# Substitutions in a minibinder against an ABM domain protein

The target was an ABM domain-containing protein from Actinomycetes, or possibly one domain of it.

Target sequence: MSDQNDVTDAQQRATELWTTTQPGVPLFMNVTLTIQPERREEFLTVLREVLPAARAEPNCSYLHVGQSMTDPDVFVLSEGWHDLAEYRDVVLPKPYFQTYLKISESTYARPRIVVPLTSVEPM

The binder was a 63-residue minibinder with two helices joined by a loop.

Starting sequence: MELTEDELYELYKDFRRFFFHISMRAAFSPEGSEARKFYEENEEFLWAIWRRLFKALEEKEKQ

Predicted structure:
């Protein structure tokens, strides 16, 4: 019986996944942002501006953003990128994305919460 | 010596990349693991510095 060991090995390799140099490794994640209440409109302004450009990236598989129904300062992004290394090394450094990140991150009340994901569906 | 706005922005970008790397290593580490604890503790420390950097950059941009 090695199923438990295989899961543990995969989880340990997941720790290093963000630093991968392998092409074609997908990135799926949910990101929760908690925004300072007095800066929420500033956050929404830059968020709405960045979304069309980010969705147009050839690397973007999906990008959906919702506001919590029970806490207006909480937003959840559901993101899919075809190539993690390209997202990290090419998309994130683009000027339009960096402009969004600088302003957006200044509005956070606490560090982002990231849940990296793998698909439960085949392919 | 005082950093120019451009120099401060380059420092911000370098720090942001490192901070984000640590945050992602924490997020990719298994719950309850020593690696996760290590990266989360570093993330908390870096968050405090990050907020000071935000304020410094915003002050320069308002001049």
């Amino acid at each position: 019986m090695s199923d438990q060991n295989d899961v543990t090995d995969a989880q340990q390799r997941a720790t290093e996944l963000w630093t991968t140099t392998q092409p074609g490794v997908p990135l799926f994640m949910n990101v929760t942002l908690t925004i300072q209440p007095e800066r929420r409109e500033e956050f929404l302004t830059v968020l709405r501006e960045v979304l069309p450009a980010a969705r147009a990236e050839p690397n973007c598989s999906y990008l959906h953003v919702g506001q919590s129904m029970t806490d207006p300062d909480v937003f959840v992004l559901s993101e899919g990128w075809h190539d993690l290394a390209e997202y990290r090394d090419v998309v994130l450094p683009k000027p339009y994305f960096q402009t969004y990140l600088k302003i957006s991150e200044s509005t956070y009340a606490r560090p982002r919460i990231v849940v990296p994901l793998t698909s439960v569906e085949p392919m | 010596m005082e950093l120019t706005e451009d120099e401060l922005y380059e420092l911000y970008k370098d720090f942001r990349r490192f901070f984000f790397h640590i945050s992602m290593r924490a997020a990719f580490s298994p719950e309850g693991s020593e690696a996760r604890k290590f990266y989360e503790e570093n993330e908390e420390f870096l968050w405090a510095i990050w907020r000071r950097l935000f304020k410094a950059l915003e002050e320069k941009e308002k001049q």

The site on the target combined a hydrophobic patch (L17, W18, V114 and P116), a loop running from Y108 to R112, and a helix bearing the charged K102 and E105. All structures and binding effects described here were computed, not measured. Each variant was compared with the parent sequence, the best design up to that point.

## 1. W47M

Binder W47, in helix 2, lay against target Y108, R110 and P111. Methionine caused a large predicted loss of affinity, and the binder could not be placed reliably. A flexible chain probably could not replace a broad ring against this loop.

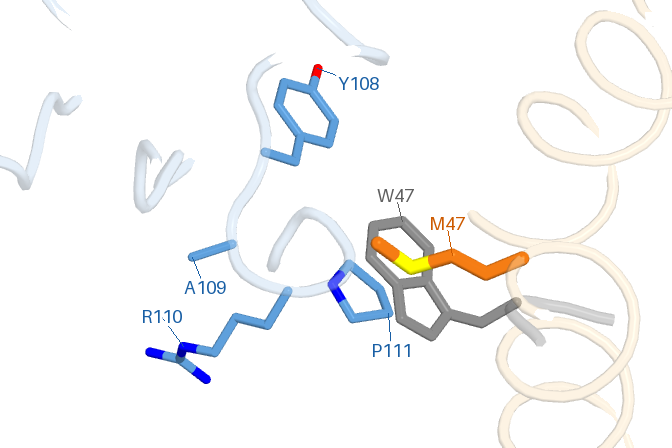
W47M is shown near target Y108 through P111, with the old side chain gray, the new one orange and target residues blue. The close-ups each come from a single predicted structure, whose polar contacts are dashed; only those that persist from model to model count as bonds in the text.

## 2. F20I + A27I + A35S

In binder helix 1, F20 contacted target W18, L92 and R112, and A27 met target V114. A35, in helix 2, grazed target T15. Predicted affinity decreased sharply, leaving no dependable binding geometry. The branched isoleucines may have fitted poorly, but their effects were not separated.

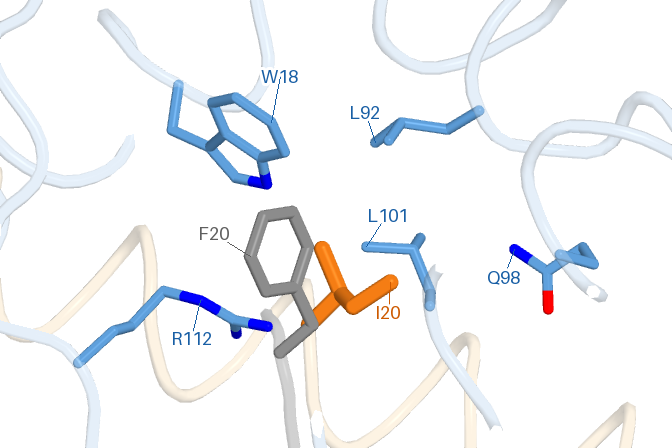
F20I is shown with target W18, L92 and R112.

## 3. F20M

Methionine replaced the binder ring that touched target W18, L92 and R112. Predicted affinity increased, and this variant became the parent sequence. M20 kept only the contact with target W18, while binder R25 loosened from target T19. These reduced contacts did not explain the gain.

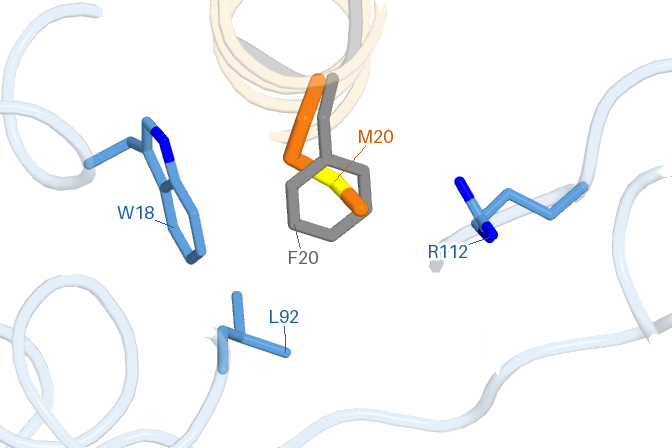
F20M is shown beside target W18, L92 and R112.

## 4. Y9W + M24T + W47R

Binder Y9 rested on target K102, M24 on target W18 and V114, and W47 on the target loop. The predicted loss was large, and no reliable pose emerged. Shortening M24 or placing a positive charge near target R110 could each have contributed.

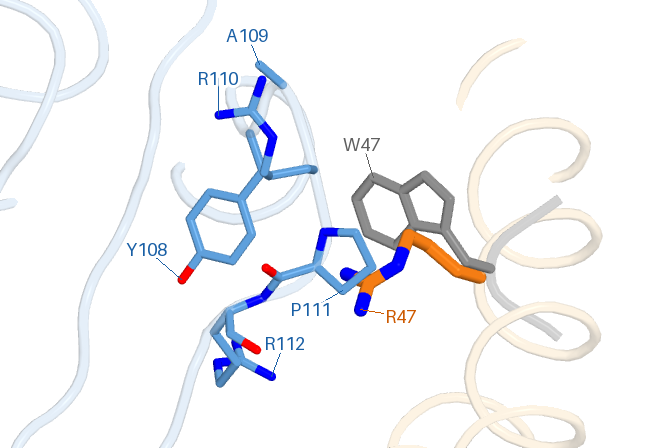
W47R is overlaid on the earlier pose beside target Y108 through R112.

## 5. W47F

Phenylalanine replaced the binder tryptophan facing target Y108, R110 and P111. Predicted affinity decreased. F47 retained those partners and added target A109, and binder E43 reached target P111. However, binder Y12 lost its hydrogen bond to target E105 and M20 left target W18, suggesting that the cost arose away from the ring.

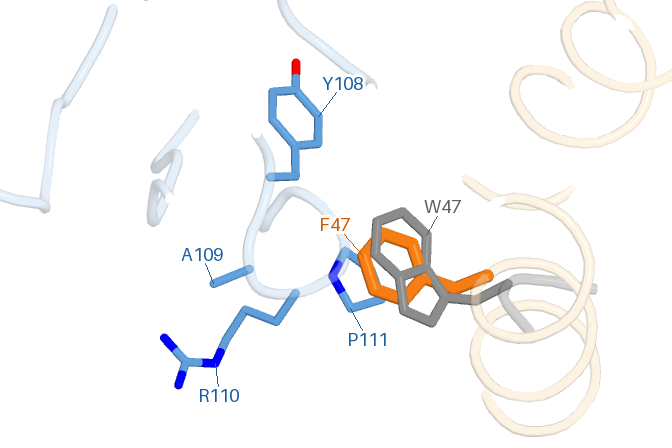
W47F is shown against target Y108 through P111.

## 6. R25L + A27M + R51I

Binder R25 lightly touched target T15, E16 and T19, A27 sat on target V114, and R51 brushed target Q36 and Y108. A large predicted loss followed, with the binder's placement uncertain. Crowding at position 27 and removal of the arginines were both plausible causes.

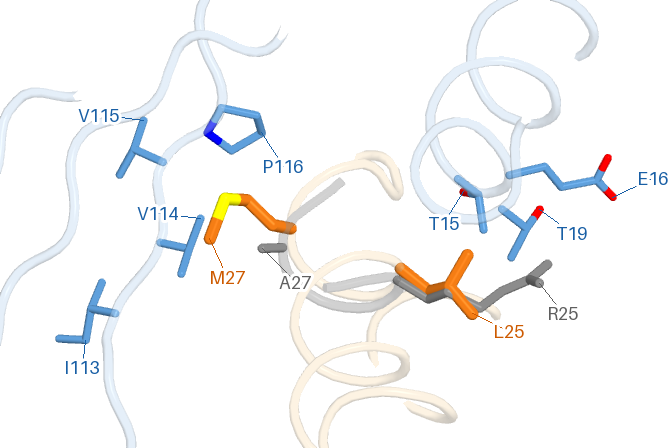
A27M and R25L are overlaid on the earlier pose near target E16, T19 and V114.

## 7. K13Y

Binder K13, in helix 1, only skimmed target Q98. Tyrosine decreased predicted affinity. It stayed just as peripheral, offering no local explanation, although binder M20 again lost its contact with target W18.

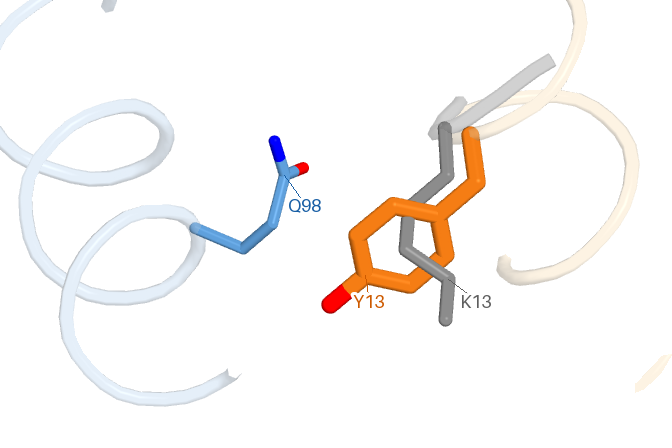
K13Y is shown next to target Q98.

## 8. H21T + F28Y + W47F

Binder H21 grazed target W18 and T19, F28 contacted target T15, L17 and P116, and W47 covered the target loop. The combination gave a predicted gain, and all three substitutions entered the parent sequence.

T21 remained marginal, Y28 added target A14, F47 added target A109, and binder E43 met target P111. Since W47F alone had been unfavorable, one or both of the other substitutions probably compensated for it.

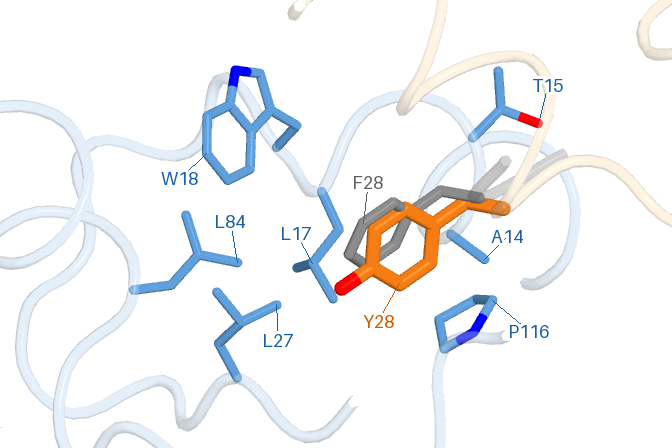
F28Y is shown among target A14, T15, L17 and P116.

## 9. R16W + M24W + P30H

Binder R16 touched target L101 and formed a salt bridge with target E105, though it lay near the like-charged target R112. Binder M24 contacted target W18 and V114, and loop residue P30 met target Q11. Predicted affinity decreased greatly, and no trustworthy complex was obtained. The tryptophans may have been too bulky for this face of helix 1.

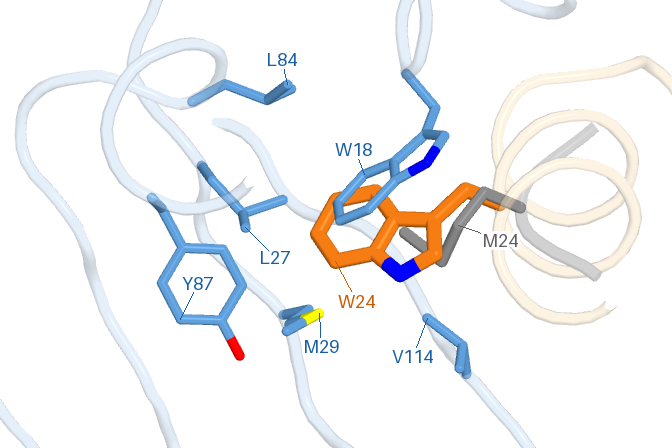
M24W is overlaid on the earlier pose near target W18, M29 and V114.

## 10. T21S + Y28M + R51A

Binder Y28 lay against target A14, T15, L17 and P116, while T21 brushed target W18 and T19, and R51 brushed target Q36, Y108 and A109. The result was a large predicted loss.

M28 reached target W18 but gave up A14 and T15, S21 stayed marginal, and A51 had no lasting partner. Binder S29 also lost its hydrogen bond to target T15. A weaker hold on that target helix was a likely contributor.

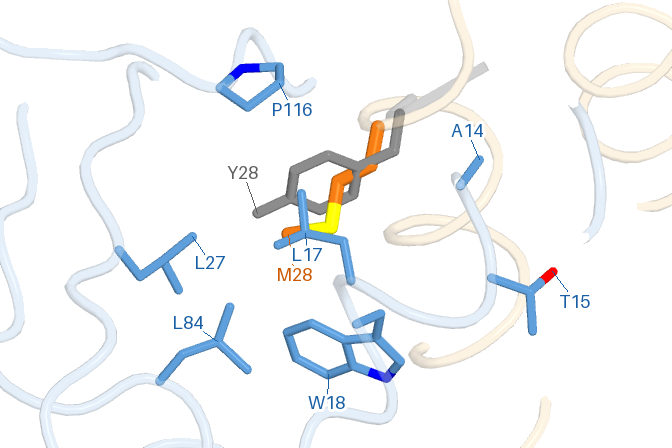
Y28M is shown with target A14, T15, L17, W18 and P116.

## 11. A27Q

The methyl group of binder A27 sat against target V114. With glutamine, predicted affinity decreased steeply. Q27 hydrogen-bonded to the V114 backbone, but the binder shifted, breaking the salt bridge from its R25 to target E16 and the contact from its Y28 to target T15. The longer side chain apparently fitted only by displacing the binder.

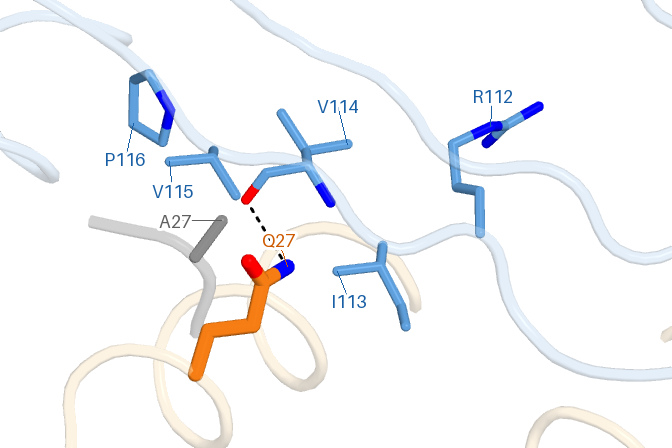
A27Q is shown beside target R112 through P116.

## 12. A27G + Y28F + W50Q

Binder A27 contacted target V114, Y28 covered target A14, T15, L17 and P116, and W50 leaned on target E105. Predicted affinity increased, making this the parent sequence.

G27 made little contact itself, but F28 added target W18 and V114, and Q50 hydrogen-bonded to target E105. Binder T21 settled on target W18 and M24 reached target M29, while E58 lost its salt bridge to target R39. Glycine may have let helix 1 sit closer, and an amide may have suited the glutamate, though neither was tested alone.

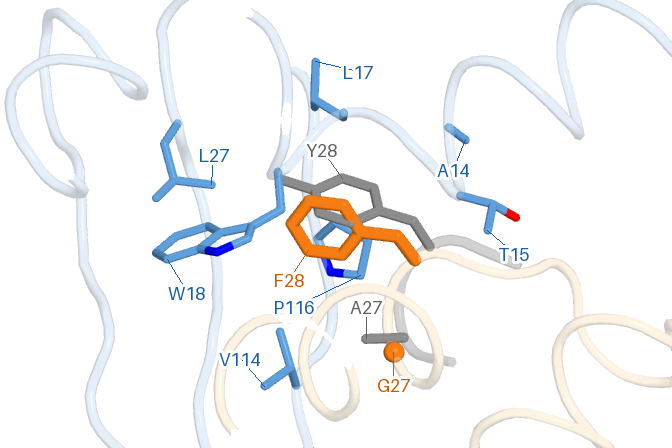
Y28F and A27G are shown with target L17, W18, V114 and P116.

## 13. R16M + F28I + E44D

Binder R16 hydrogen-bonded to target Q98 and touched target L101 and E105, F28 filled the hydrophobic patch, and E44 met target P111. There was a large predicted loss.

The binder adopted a different pose, with I28 touching only target Q11 and P116, M16 scarcely engaged, and D44 near the like-charged target E105. Removing the ring at position 28 may have released an anchor.

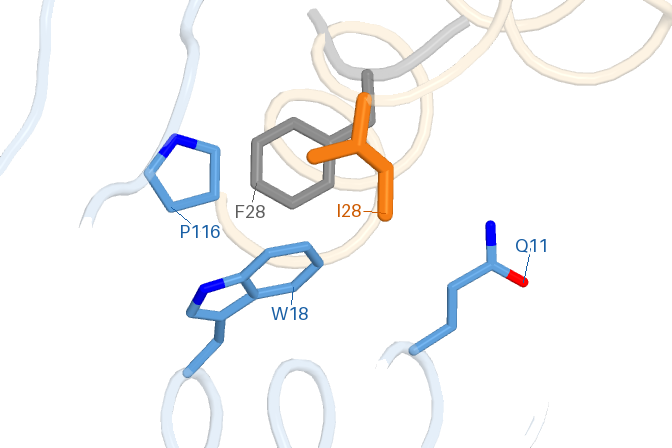
F28I is shown near target Q11, W18 and P116, with the old binder overlaid on the new pose.

## 14. R16S + S23E + E43V

Binder R16 engaged target Q98, L101 and E105, S23 grazed target R112, and E43 rested on target P111. This variant produced a predicted gain and was carried forward as the parent sequence.

E23 formed a salt bridge with target R112, V43 offered target P111 a nonpolar partner, and S16 only skimmed target E105. The new charge pair was a plausible source of the gain, but the substitutions were evaluated only together.

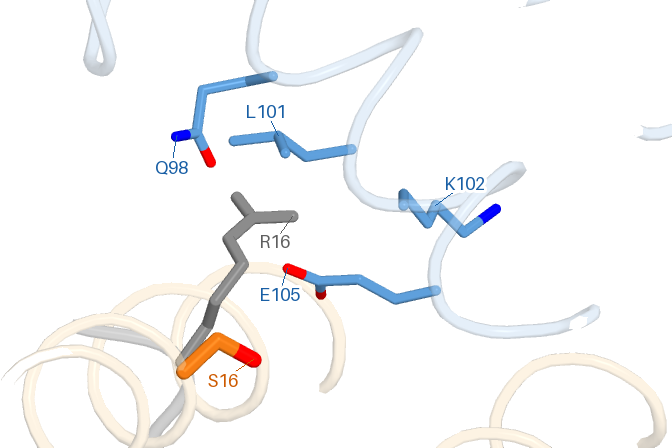
R16S is shown with target Q98, L101, K102 and E105.

## 15. F28N + E44A + E58G

Binder F28 contacted target A14, T15, L17, V114 and P116, whereas E44 and E58 merely brushed target P111 and R39, respectively. Predicted affinity decreased. N28 retained only target A14 and P116, A44 and G58 were disengaged, and binder S29 lost its bond to target T15. A small polar amide probably covered the hydrophobic patch poorly.

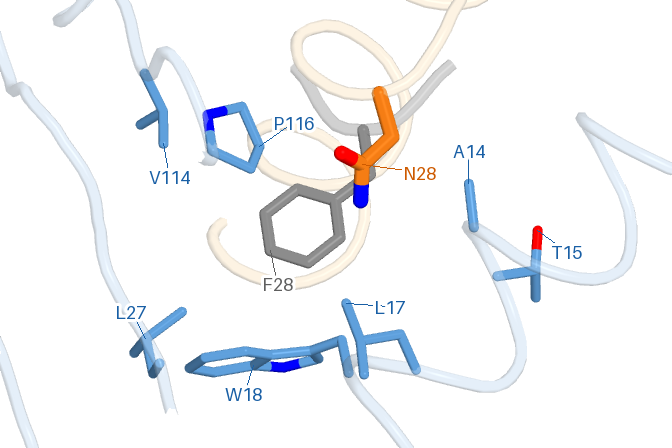
F28N is shown among target A14, T15, L17, V114 and P116.

## 16. Y9F + S29Y + E58D

Binder Y9 lay on target K102, loop residue S29 hydrogen-bonded to target T15, and E58 grazed target R39. The predicted loss was large.

F9 preserved its contact, and D58 had no steady partner. Y29 traded the T15 bond for contacts with target A10 and Q11, including a backbone hydrogen bond, while binder P30 lost its hold on Q11. The bulky ring may have disturbed the loop's fit.

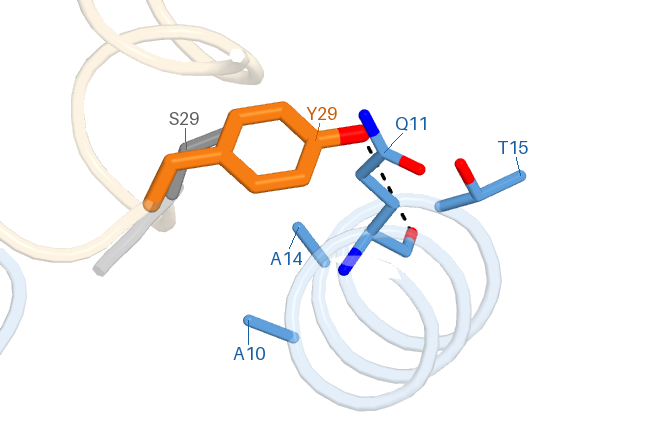
S29Y is shown near target A10, Q11, A14 and T15.

## 17. F54L

Binder F54, in helix 2, rested on target K102, E105 and S106. Predicted affinity was essentially unchanged, and the parent sequence was kept. L54 dropped target K102, which binder L57 picked up, and binder R51 lost a hydrogen bond to the target Y108 backbone. The ring therefore seemed dispensable here.

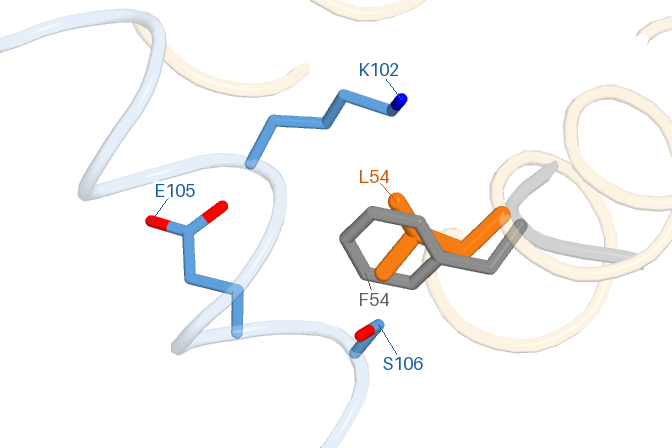
F54L is shown against target K102, E105 and S106.

## The best design and what the predictions favor

Variant 14 was the best design, with a large predicted gain over the start. It carried R16S + F20M + H21T + S23E + A27G + E43V + W47F + W50Q.

Final sequence: MELTEDELYELYKDFSRFFMTIEMRAGFSPEGSEARKFYEENVEFLFAIQRRLFKALEEKEKQ

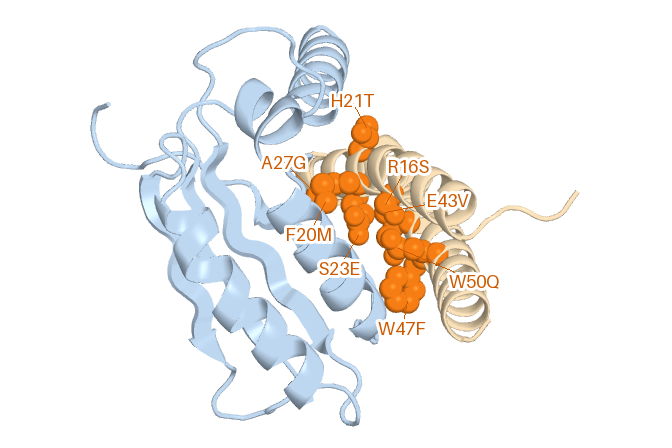
The final complex is shown with the target pale blue, the binder pale orange and the substituted side chains as orange spheres.

At the target's hydrophobic patch, the predictions favored an aromatic ring at binder position 28, methionines at 20 and 24, and glycine or alanine at 27. Along the target loop they favored an aromatic residue at binder position 47, accompanied in the best design by V43 against target P111 and E23 paired with target R112. The target's charged helix accepted phenylalanine or leucine at binder position 54 and found polar partners in binder Y12, Q50 and E61. Binder R25 and S29 held target E16 and T15. Many of these preferences came from combined substitutions and remained tentative.

The predictions argued against long side chains at binder position 27, nonaromatic residues at 28 or 47 and, less certainly, bulky rings at 24 or 29. They also disfavored new hydrogen bonds gained at the expense of established contacts with target T15 and E16.